Recognition of a DUF503 domain protein by a nanobody

A surface built from strands, loops and the flank of a helix poses a mixed chemical problem. Its nonpolar side chains gain from being covered, while its charged groups and exposed backbone give up water only at a cost. Such was the site on this target, a DUF503 domain-containing protein from Bacillota. The structures and outcomes described here all came from a structural model and, though plausible, remained unverified by measurement.

Target sequence: MKHRLGLLSLELHFPLAHSLKDKRAIVKSLIAKIRGRFNVSVAEVGHQEVWQRARIVIAVVSGNALEVEKTFAAITNFVESALAEGTILDATEELF

Starting nanobody: EVQLVESGGGLVQAGGSLRLSCVASGIGANTDNMAWYRQPPGNERDWVATITKYKINYADSVKGRFTVSRDNAKNTLYLQMNSLEPEDTATYYCWDIRKDIWGQGTLVTVSS

Predicted structure:
């Protein structure tokens, strides 16, 4: 049997975060929304101590590489719509 | 190494306009993920605007008056400032967000 593990790495910027507490609340809410809408695993993995930056990684398993790509496109679009004044700086996909 | 150089600052009367430039130079220079910040005299730096490939965002205090643009062929970021007010007086900085590189700033003074 063949499986695909996909990783989507998103670099994020939050220009209106004025404390680490503000940034953590934004990231926690975003992660919860991703988990609620998509069957994926997601965690914050970078910039944990920076008020206006975060890196999150989203993982998906499927038997179909096209489904992985479609899911990551949908997540990327969802994240941009959810970020208000924030934005994605970079989106990188890996397929294993 | 990448360097950012702002220009176009100066003295302008209230209601006037000014266009700032930020040129990115050096190996690896680009304008992919850029922001404008400003530092009023005696105050902290404040966010003005962000431009990425996904969107352009503005602080509420400048929406409708300021416009960010870029010319990727020239590695140049622009800030068009219209309807300037005395509270817009500040040193304006461009920032490469991912590389964490700041320009030296260009002073804008708006007189009443």
């Amino acid at each position: 049997m063949k499986h695909r593990l996909g990783l989507l790495s998103l670099e994020l910027h939050f220009p209106l975060a004025h404390s680490l507490k503000d940034k953590r609340a934004i990231v926690k809410s975003l992660i919860a929304k991703i988990r609620g809408r998509f069957n994926v695993s997601v965690a914050e993995v970078g910039h944990q101590e920076v008020w206006q930056r975060a890196r999150i990684v989203i993982a998906v398993v499927s038997g179909n590489a096209l489904e992985v790509e479609k899911t990551f496109a949908a997540i990327t679009n969802f994240v941009e719509s959810a970020l208000a004044e924030g934005t994605i700086l970079d989106a990188t996909e890996e397929l294993f | 190494e990448v360097q950012l150089v702002e220009s176009g600052g100066g003295l302008v009367q209230a209601g006037g306009s000014l266009r700032l430039s930020c040129v990115a130079s050096g190996i690896g220079a680009n304008t992919d993920n850029m922001a404008w910040y400003r530092q009023p005299p005696g105050n902290e730096r404040d966010w003005v605007a962000t431009i990425t490939k996904y969107k352009i965002n503005y602080a509420d205090s400048v929406k409708g008056r300021f416009t960010v643009s870029r010319d990727n062929a020239k590695n140049t970021l622009y800030l068009q400032m219209n309807s300037l007010e005395p509270e817009d007086t500040a040193t304006y900085y461009c920032w490469d967000i991912r590389k964490d590189i700041w320009g030296q700033g260009t002073l804008v003074t708006v007189s009443s």

Residues were numbered sequentially along each chain, without an antibody numbering scheme. The site comprised a target strand running through T87, I88, L89 and D90, neighboring strand residues including E11, H13 and R53, loop residues such as P15, L16, E85 and G86, and the helical T76 and E80. The nanobody met it with N33 of CDR1, T52, Y54, K55 and N57 of CDR2, W95, I97 and R98 of CDR3, and several framework residues. Each variant was made from the best design so far, the incumbent, and compared with it.

1. With N33I and K53R, the predicted affinity of the binder fell sharply. In CDR1, N33 had hydrogen-bonded to the backbone of target L89 and rested against that residue, whereas the binder's K53, in CDR2, had made no lasting contact. The variant could not be placed reliably on the target. Isoleucine's inability to make that hydrogen bond was a likely cause, although the mutations were not separated here.

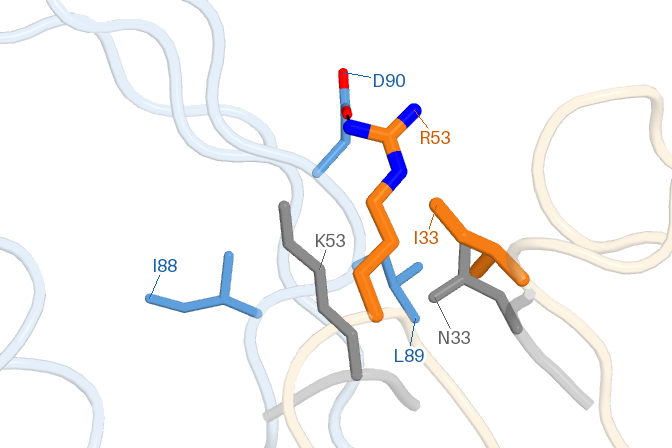
N33I and K53R near target I88, L89 and D90, with old side chains in gray, new ones in orange and target residues in blue. Each close-up shows one of several predicted models, with close polar atoms joined by dashes; some don't hold up in repeat predictions, and the text doesn't count them.

2. With I97V in place, the binder was expected to bind far worse. I97, in CDR3, had lain against target H13 and L89 while its backbone hydrogen-bonded to target R53. Valine is only one carbon smaller, yet no dependable binding arrangement emerged, suggesting that the full reach of isoleucine mattered.

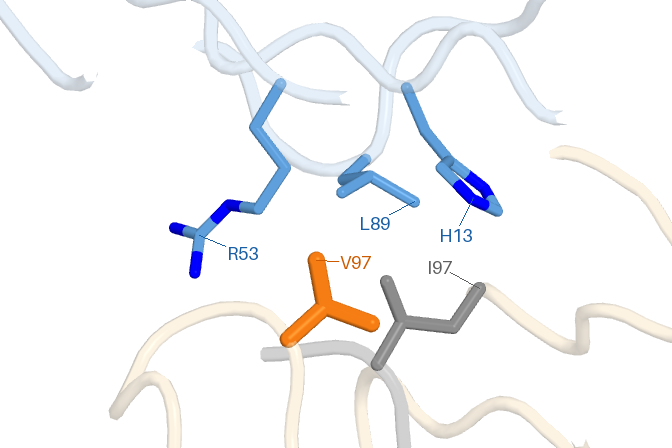
I97V with target H13, R53 and L89.

3. Carrying N33L, the binder formed a much weaker modelled interaction than the incumbent, and its position on the target became uncertain. Leucine resembles asparagine in outline but lacks the amide. Similar shape was apparently no substitute for the hydrogen bond to the backbone of target L89.

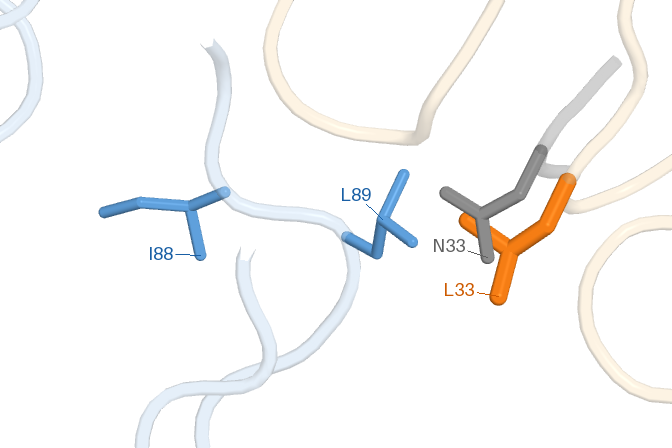
N33L beside target I88 and L89.

4. The I97E variant looked, in the model, like a far worse binder and found no convincing placement. Glutamate put a charge where isoleucine had covered target H13 and L89. The probable cost of burying a carboxylate there evidently went unpaid, even with target R53 nearby.

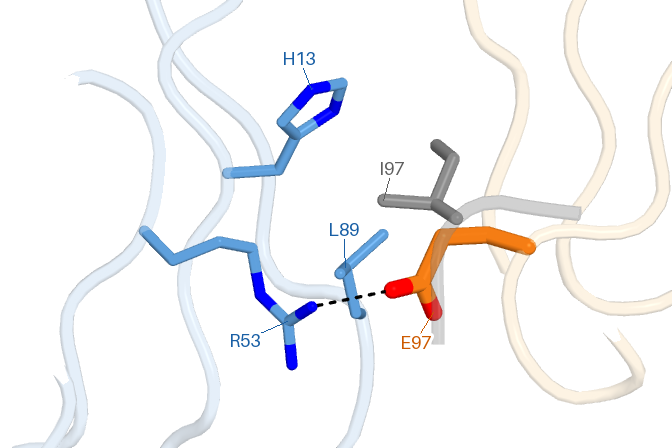
I97E among target H13, R53 and L89.

5. With Y54I, computed affinity dropped steeply. The CDR2 tyrosine had leaned on target E80 and I88, bridging helix and strand. The variant had no trustworthy orientation; a shorter, branched side chain presumably could not span what the flat ring had covered.

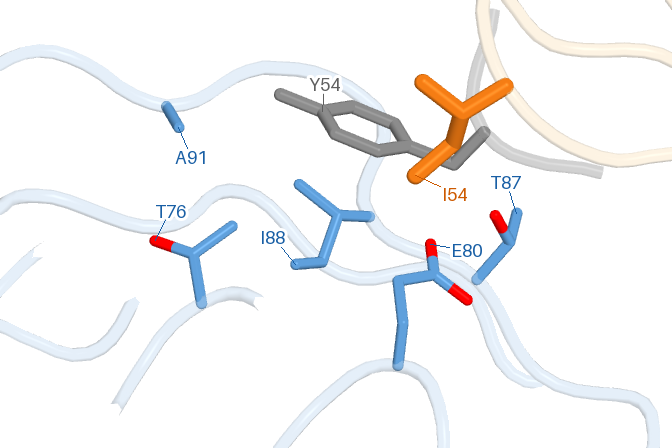
Y54I, overlaid on the earlier design's pose, with target T76, E80, T87, I88 and A91.

6. With K55N and R98N in place, predicted binding was far poorer. K55, in CDR2, had formed a salt bridge with target E80, hydrogen-bonded to the backbone of E80, A84 and G86, and touched T87. R98, in CDR3, had paired with target D90 and lain on L89, though close to the like charge of target R53. No reliable complex resulted. Short, neutral asparagines could replace neither salt bridge, but the blame could not be apportioned.

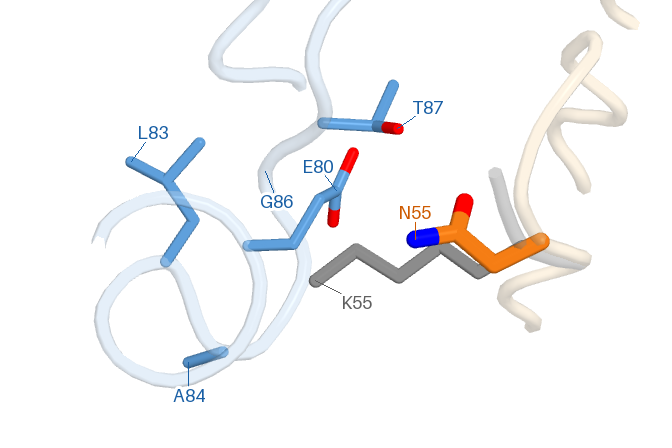
K55N, overlaid on the earlier design's pose, with target E80, L83, A84, G86 and T87.

7. Carrying N57M, the binder made a stronger predicted interaction, and this variant became the incumbent. N57, in CDR2, had hydrogen-bonded to the backbone of target E85 and G86. Methionine gave up those bonds and instead lay across P15, E85, G86 and T87. Binder W47 lost contact with E85 and K55 lost its bond to A84, while an unfavorable approach of binder D60 to E85 disappeared. Broader packing, perhaps helped by that relief of repulsion, seemed to outweigh the losses.

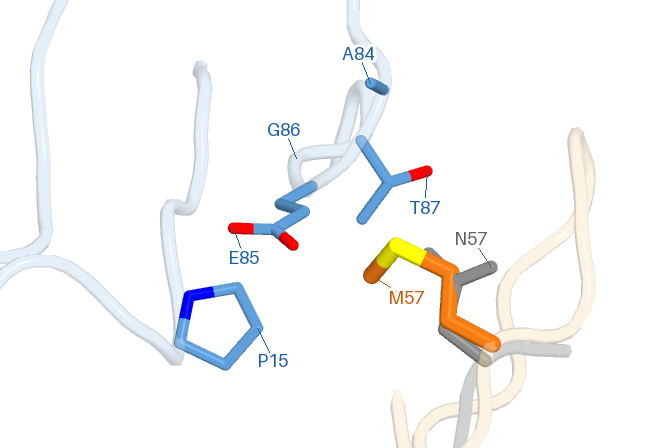
N57M against target P15, A84, E85, G86 and T87.

8. The R98L variant was predicted to bind neither better nor worse than the incumbent and was not retained. In the incumbent, R98 touched target L89 and sat near target R53, with no salt bridge to D90 evident. Leucine removed the opposition of like charges and contacted E11 as well as L89, without a net return.

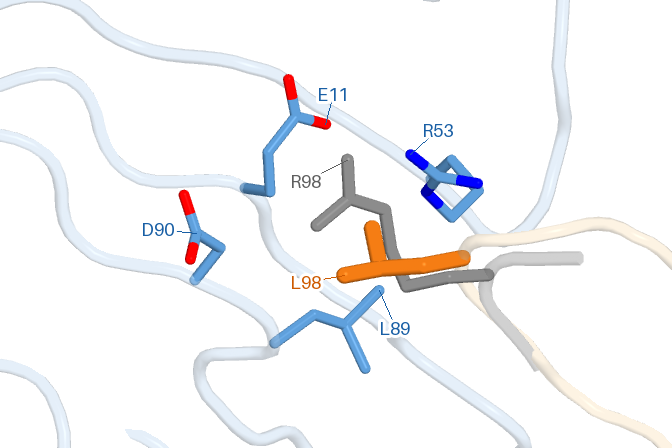
R98L with target E11, R53, L89 and D90.

9. With Y54D and R98K, modelled affinity declined greatly. K98 formed a salt bridge with target D90, touched L89 and hydrogen-bonded through its backbone to target R53. D54, however, kept none of the tyrosine's contacts with target T76, E80 and I88. Binder T50 gained a hydrogen bond to H13 and I97 a contact with target R53, but N33 and T52 lost their bonds to L89 and T87. Replacing the ring with an acid near E80 was the likelier culprit, though neither mutation was tested alone.

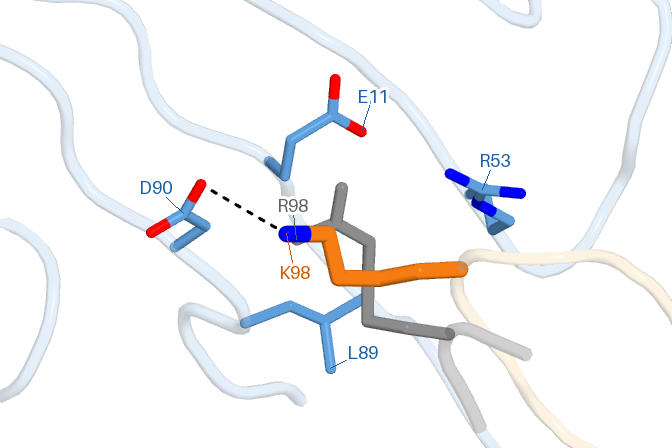
R98K with target E11, R53, L89 and D90.

10. With N33L placed in the incumbent that carried M57, the binder was again expected to bind much worse. The model could not settle on an arrangement for it. The added packing in CDR2 apparently did not make the hydrogen bond to target L89 dispensable.

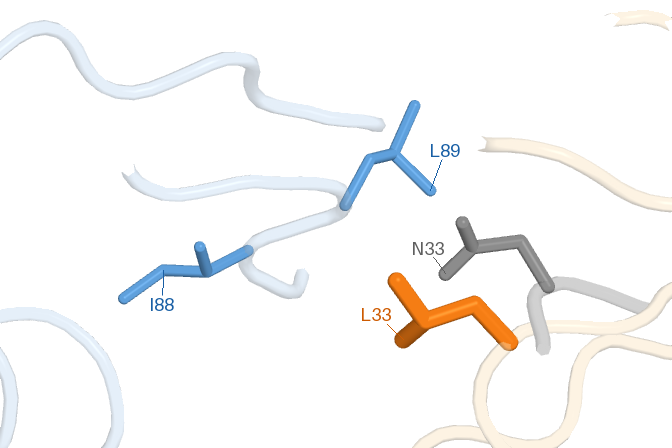
N33L next to target I88 and L89.

11. Carrying N33S and R98L, the binder formed a stronger computed interaction, and both mutations passed into the new incumbent. Serine preserved the hydrogen bond and contact with target L89 using a smaller side chain, while L98 touched E11 and L89 and removed the charge near target R53. Since R98L alone had been neutral, the gain pointed to serine, by itself or together with leucine. A closer fit against the strand was possible, but the contacts did not establish it.

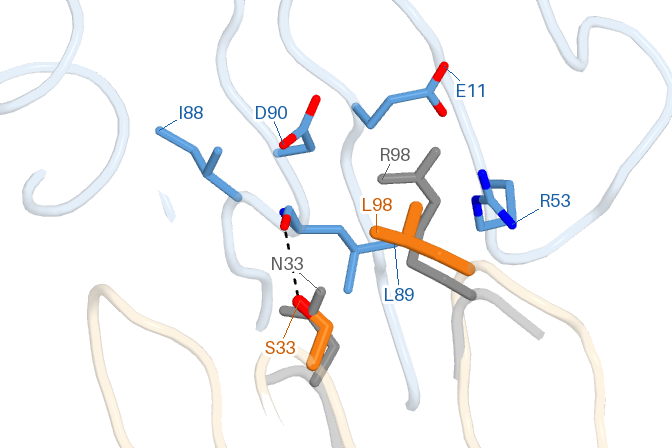
R98L and N33S with target E11, R53, I88, L89 and D90.

12. The T52L variant appeared by prediction to be a much poorer binder. T52, in CDR2, had both hydrogen-bonded to target T87 and nestled against it. Leucine removed the hydroxyl and added bulk, either of which might explain why no credible complex was found.

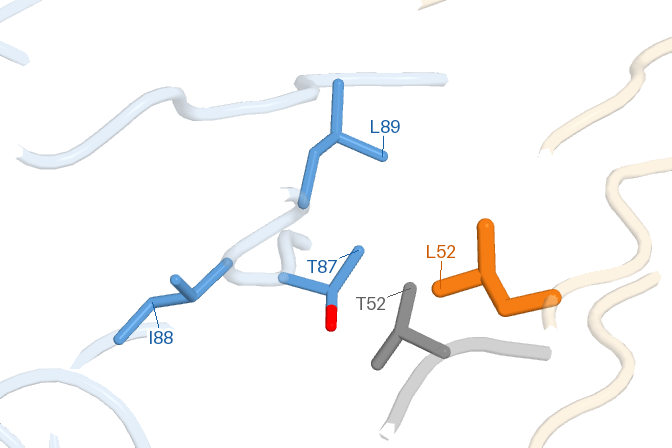
T52L beside target T87, I88 and L89.

13. With S33G and Y54N, predicted affinity fell, though not drastically. Glycine made no persistent contact where serine had bonded to target L89, and asparagine only grazed E80 where tyrosine had covered T76, E80 and I88. Binder T50 picked up a contact with target H13. Either loss could have contributed to the decline.

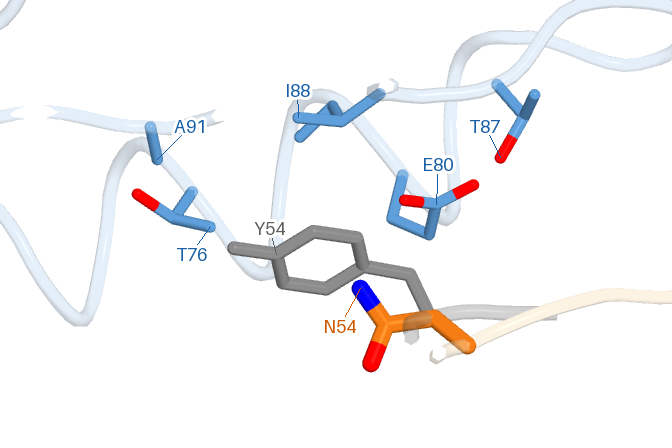
Y54N with target T76, E80, T87, I88 and A91.

14. With T52M in place, binding was predicted to be far worse, and the binder's orientation was unresolved. Methionine is more flexible than leucine but equally unable to replace the hydroxyl bond to target T87. Together the two variants suggested a position suited to a compact, polar side chain.

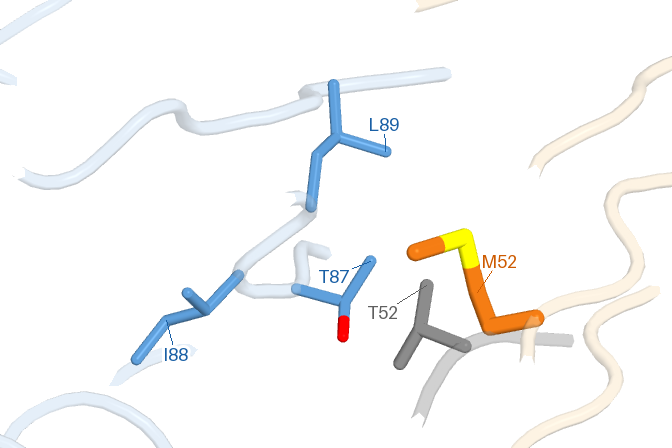
T52M beside target T87, I88 and L89.

15. Carrying S33I, the binder had a much weaker modelled interaction than the incumbent. Isoleucine still touched target L89, but the backbone hydrogen bond was gone. Binder Y37 gained a bond to target Q52 and T50 a contact with H13, while Y54, M57 and L98 lost touch with T76, E85 and E11, respectively. Such scattered changes suggested that the whole binder had shifted.

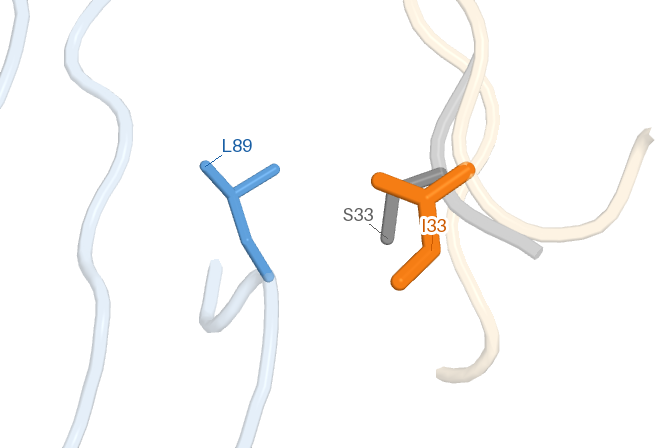
S33I against target L89.

16. The W95S variant looked like a better binder in the model and became the incumbent. By this stage the CDR3 tryptophan only brushed target H13, and serine made no consistent contact of its own. However, the backbone of I97 recovered the hydrogen bond to target R53 seen in the starting design, and L98 reached D90. Removing a large, little-used ring may have let the loop seat better.

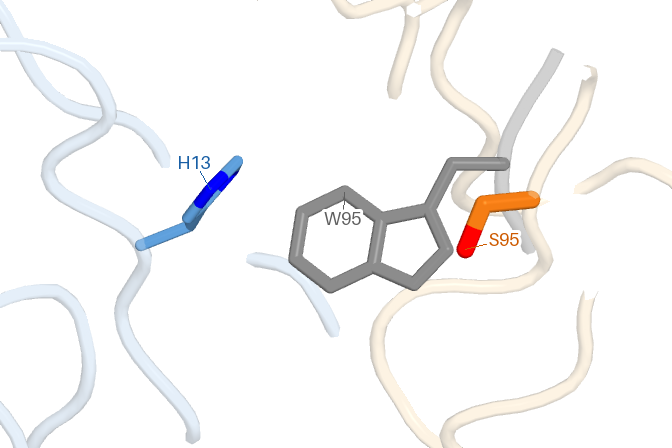
W95S near target H13.

17. With S33Y, the expected affinity fell heavily, and no well-defined complex remained. Tyrosine has a hydroxyl, as serine does, but holds it at the far end of a ring. That group probably could not reach the backbone of target L89 without the ring crowding the strand.

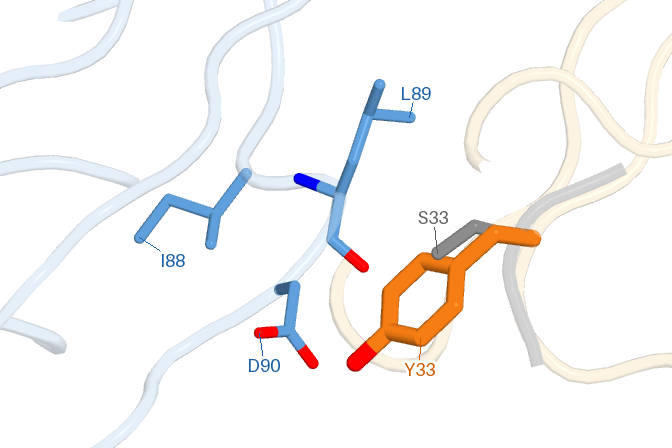
S33Y with target I88, L89 and D90.

18. With S33M in place, the binder was computed to bind far worse. Methionine kept contact with target L89 but lost the hydrogen bond; binder T50 came against H13, and M57 left E85. As with isoleucine, nonpolar contact seemed a poor exchange for a bond to the backbone.

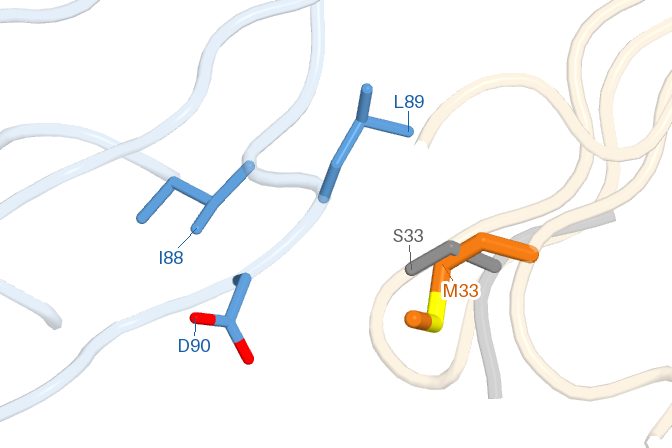
S33M with target I88, L89 and D90.

The best design overall was that of variant 16, carrying N33S, N57M, W95S and R98L. It was predicted to bind far better than the starting nanobody, and its interface was modelled with confidence.

Final sequence: EVQLVESGGGLVQAGGSLRLSCVASGIGANTDSMAWYRQPPGNERDWVATITKYKIMYADSVKGRFTVSRDNAKNTLYLQMNSLEPEDTATYYCSDILKDIWGQGTLVTVSS

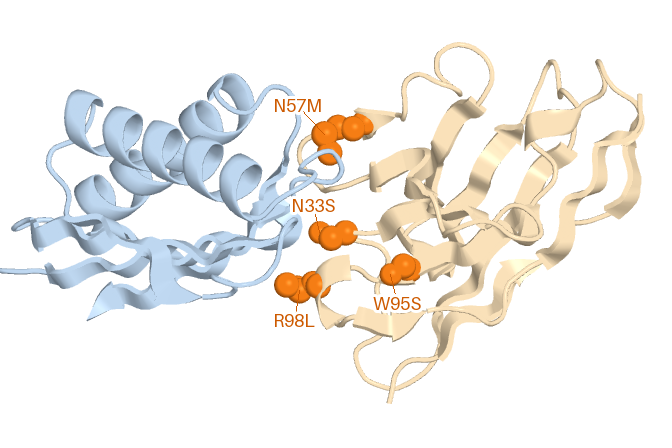
The whole final complex, with the target in pale blue, the binder in pale orange and side chains that differ from the start as orange spheres.

The predictions favored a binder that met the target's T87–L89 strand with small hydrogen-bonding side chains: serine, or otherwise asparagine, at binder position 33 for the L89 backbone, and threonine at 52 for T87. Around these they favored nonpolar cover, with tyrosine at 54 across target T76, E80 and I88, methionine at 57 over P15 and E85–T87, isoleucine at 97 on H13 and L89, and framework W47 on P15 and L16. Binder K55 supplied a positive charge for target E80 and the nearby backbone, although its contribution was never isolated. Position 98 accepted leucine as readily as arginine, and position 95 did better with serine than with tryptophan. The changes to avoid, by these predictions, were bulky or purely nonpolar side chains at 33 and 52, loss of the ring at 54, and a shorter or acidic residue at 97.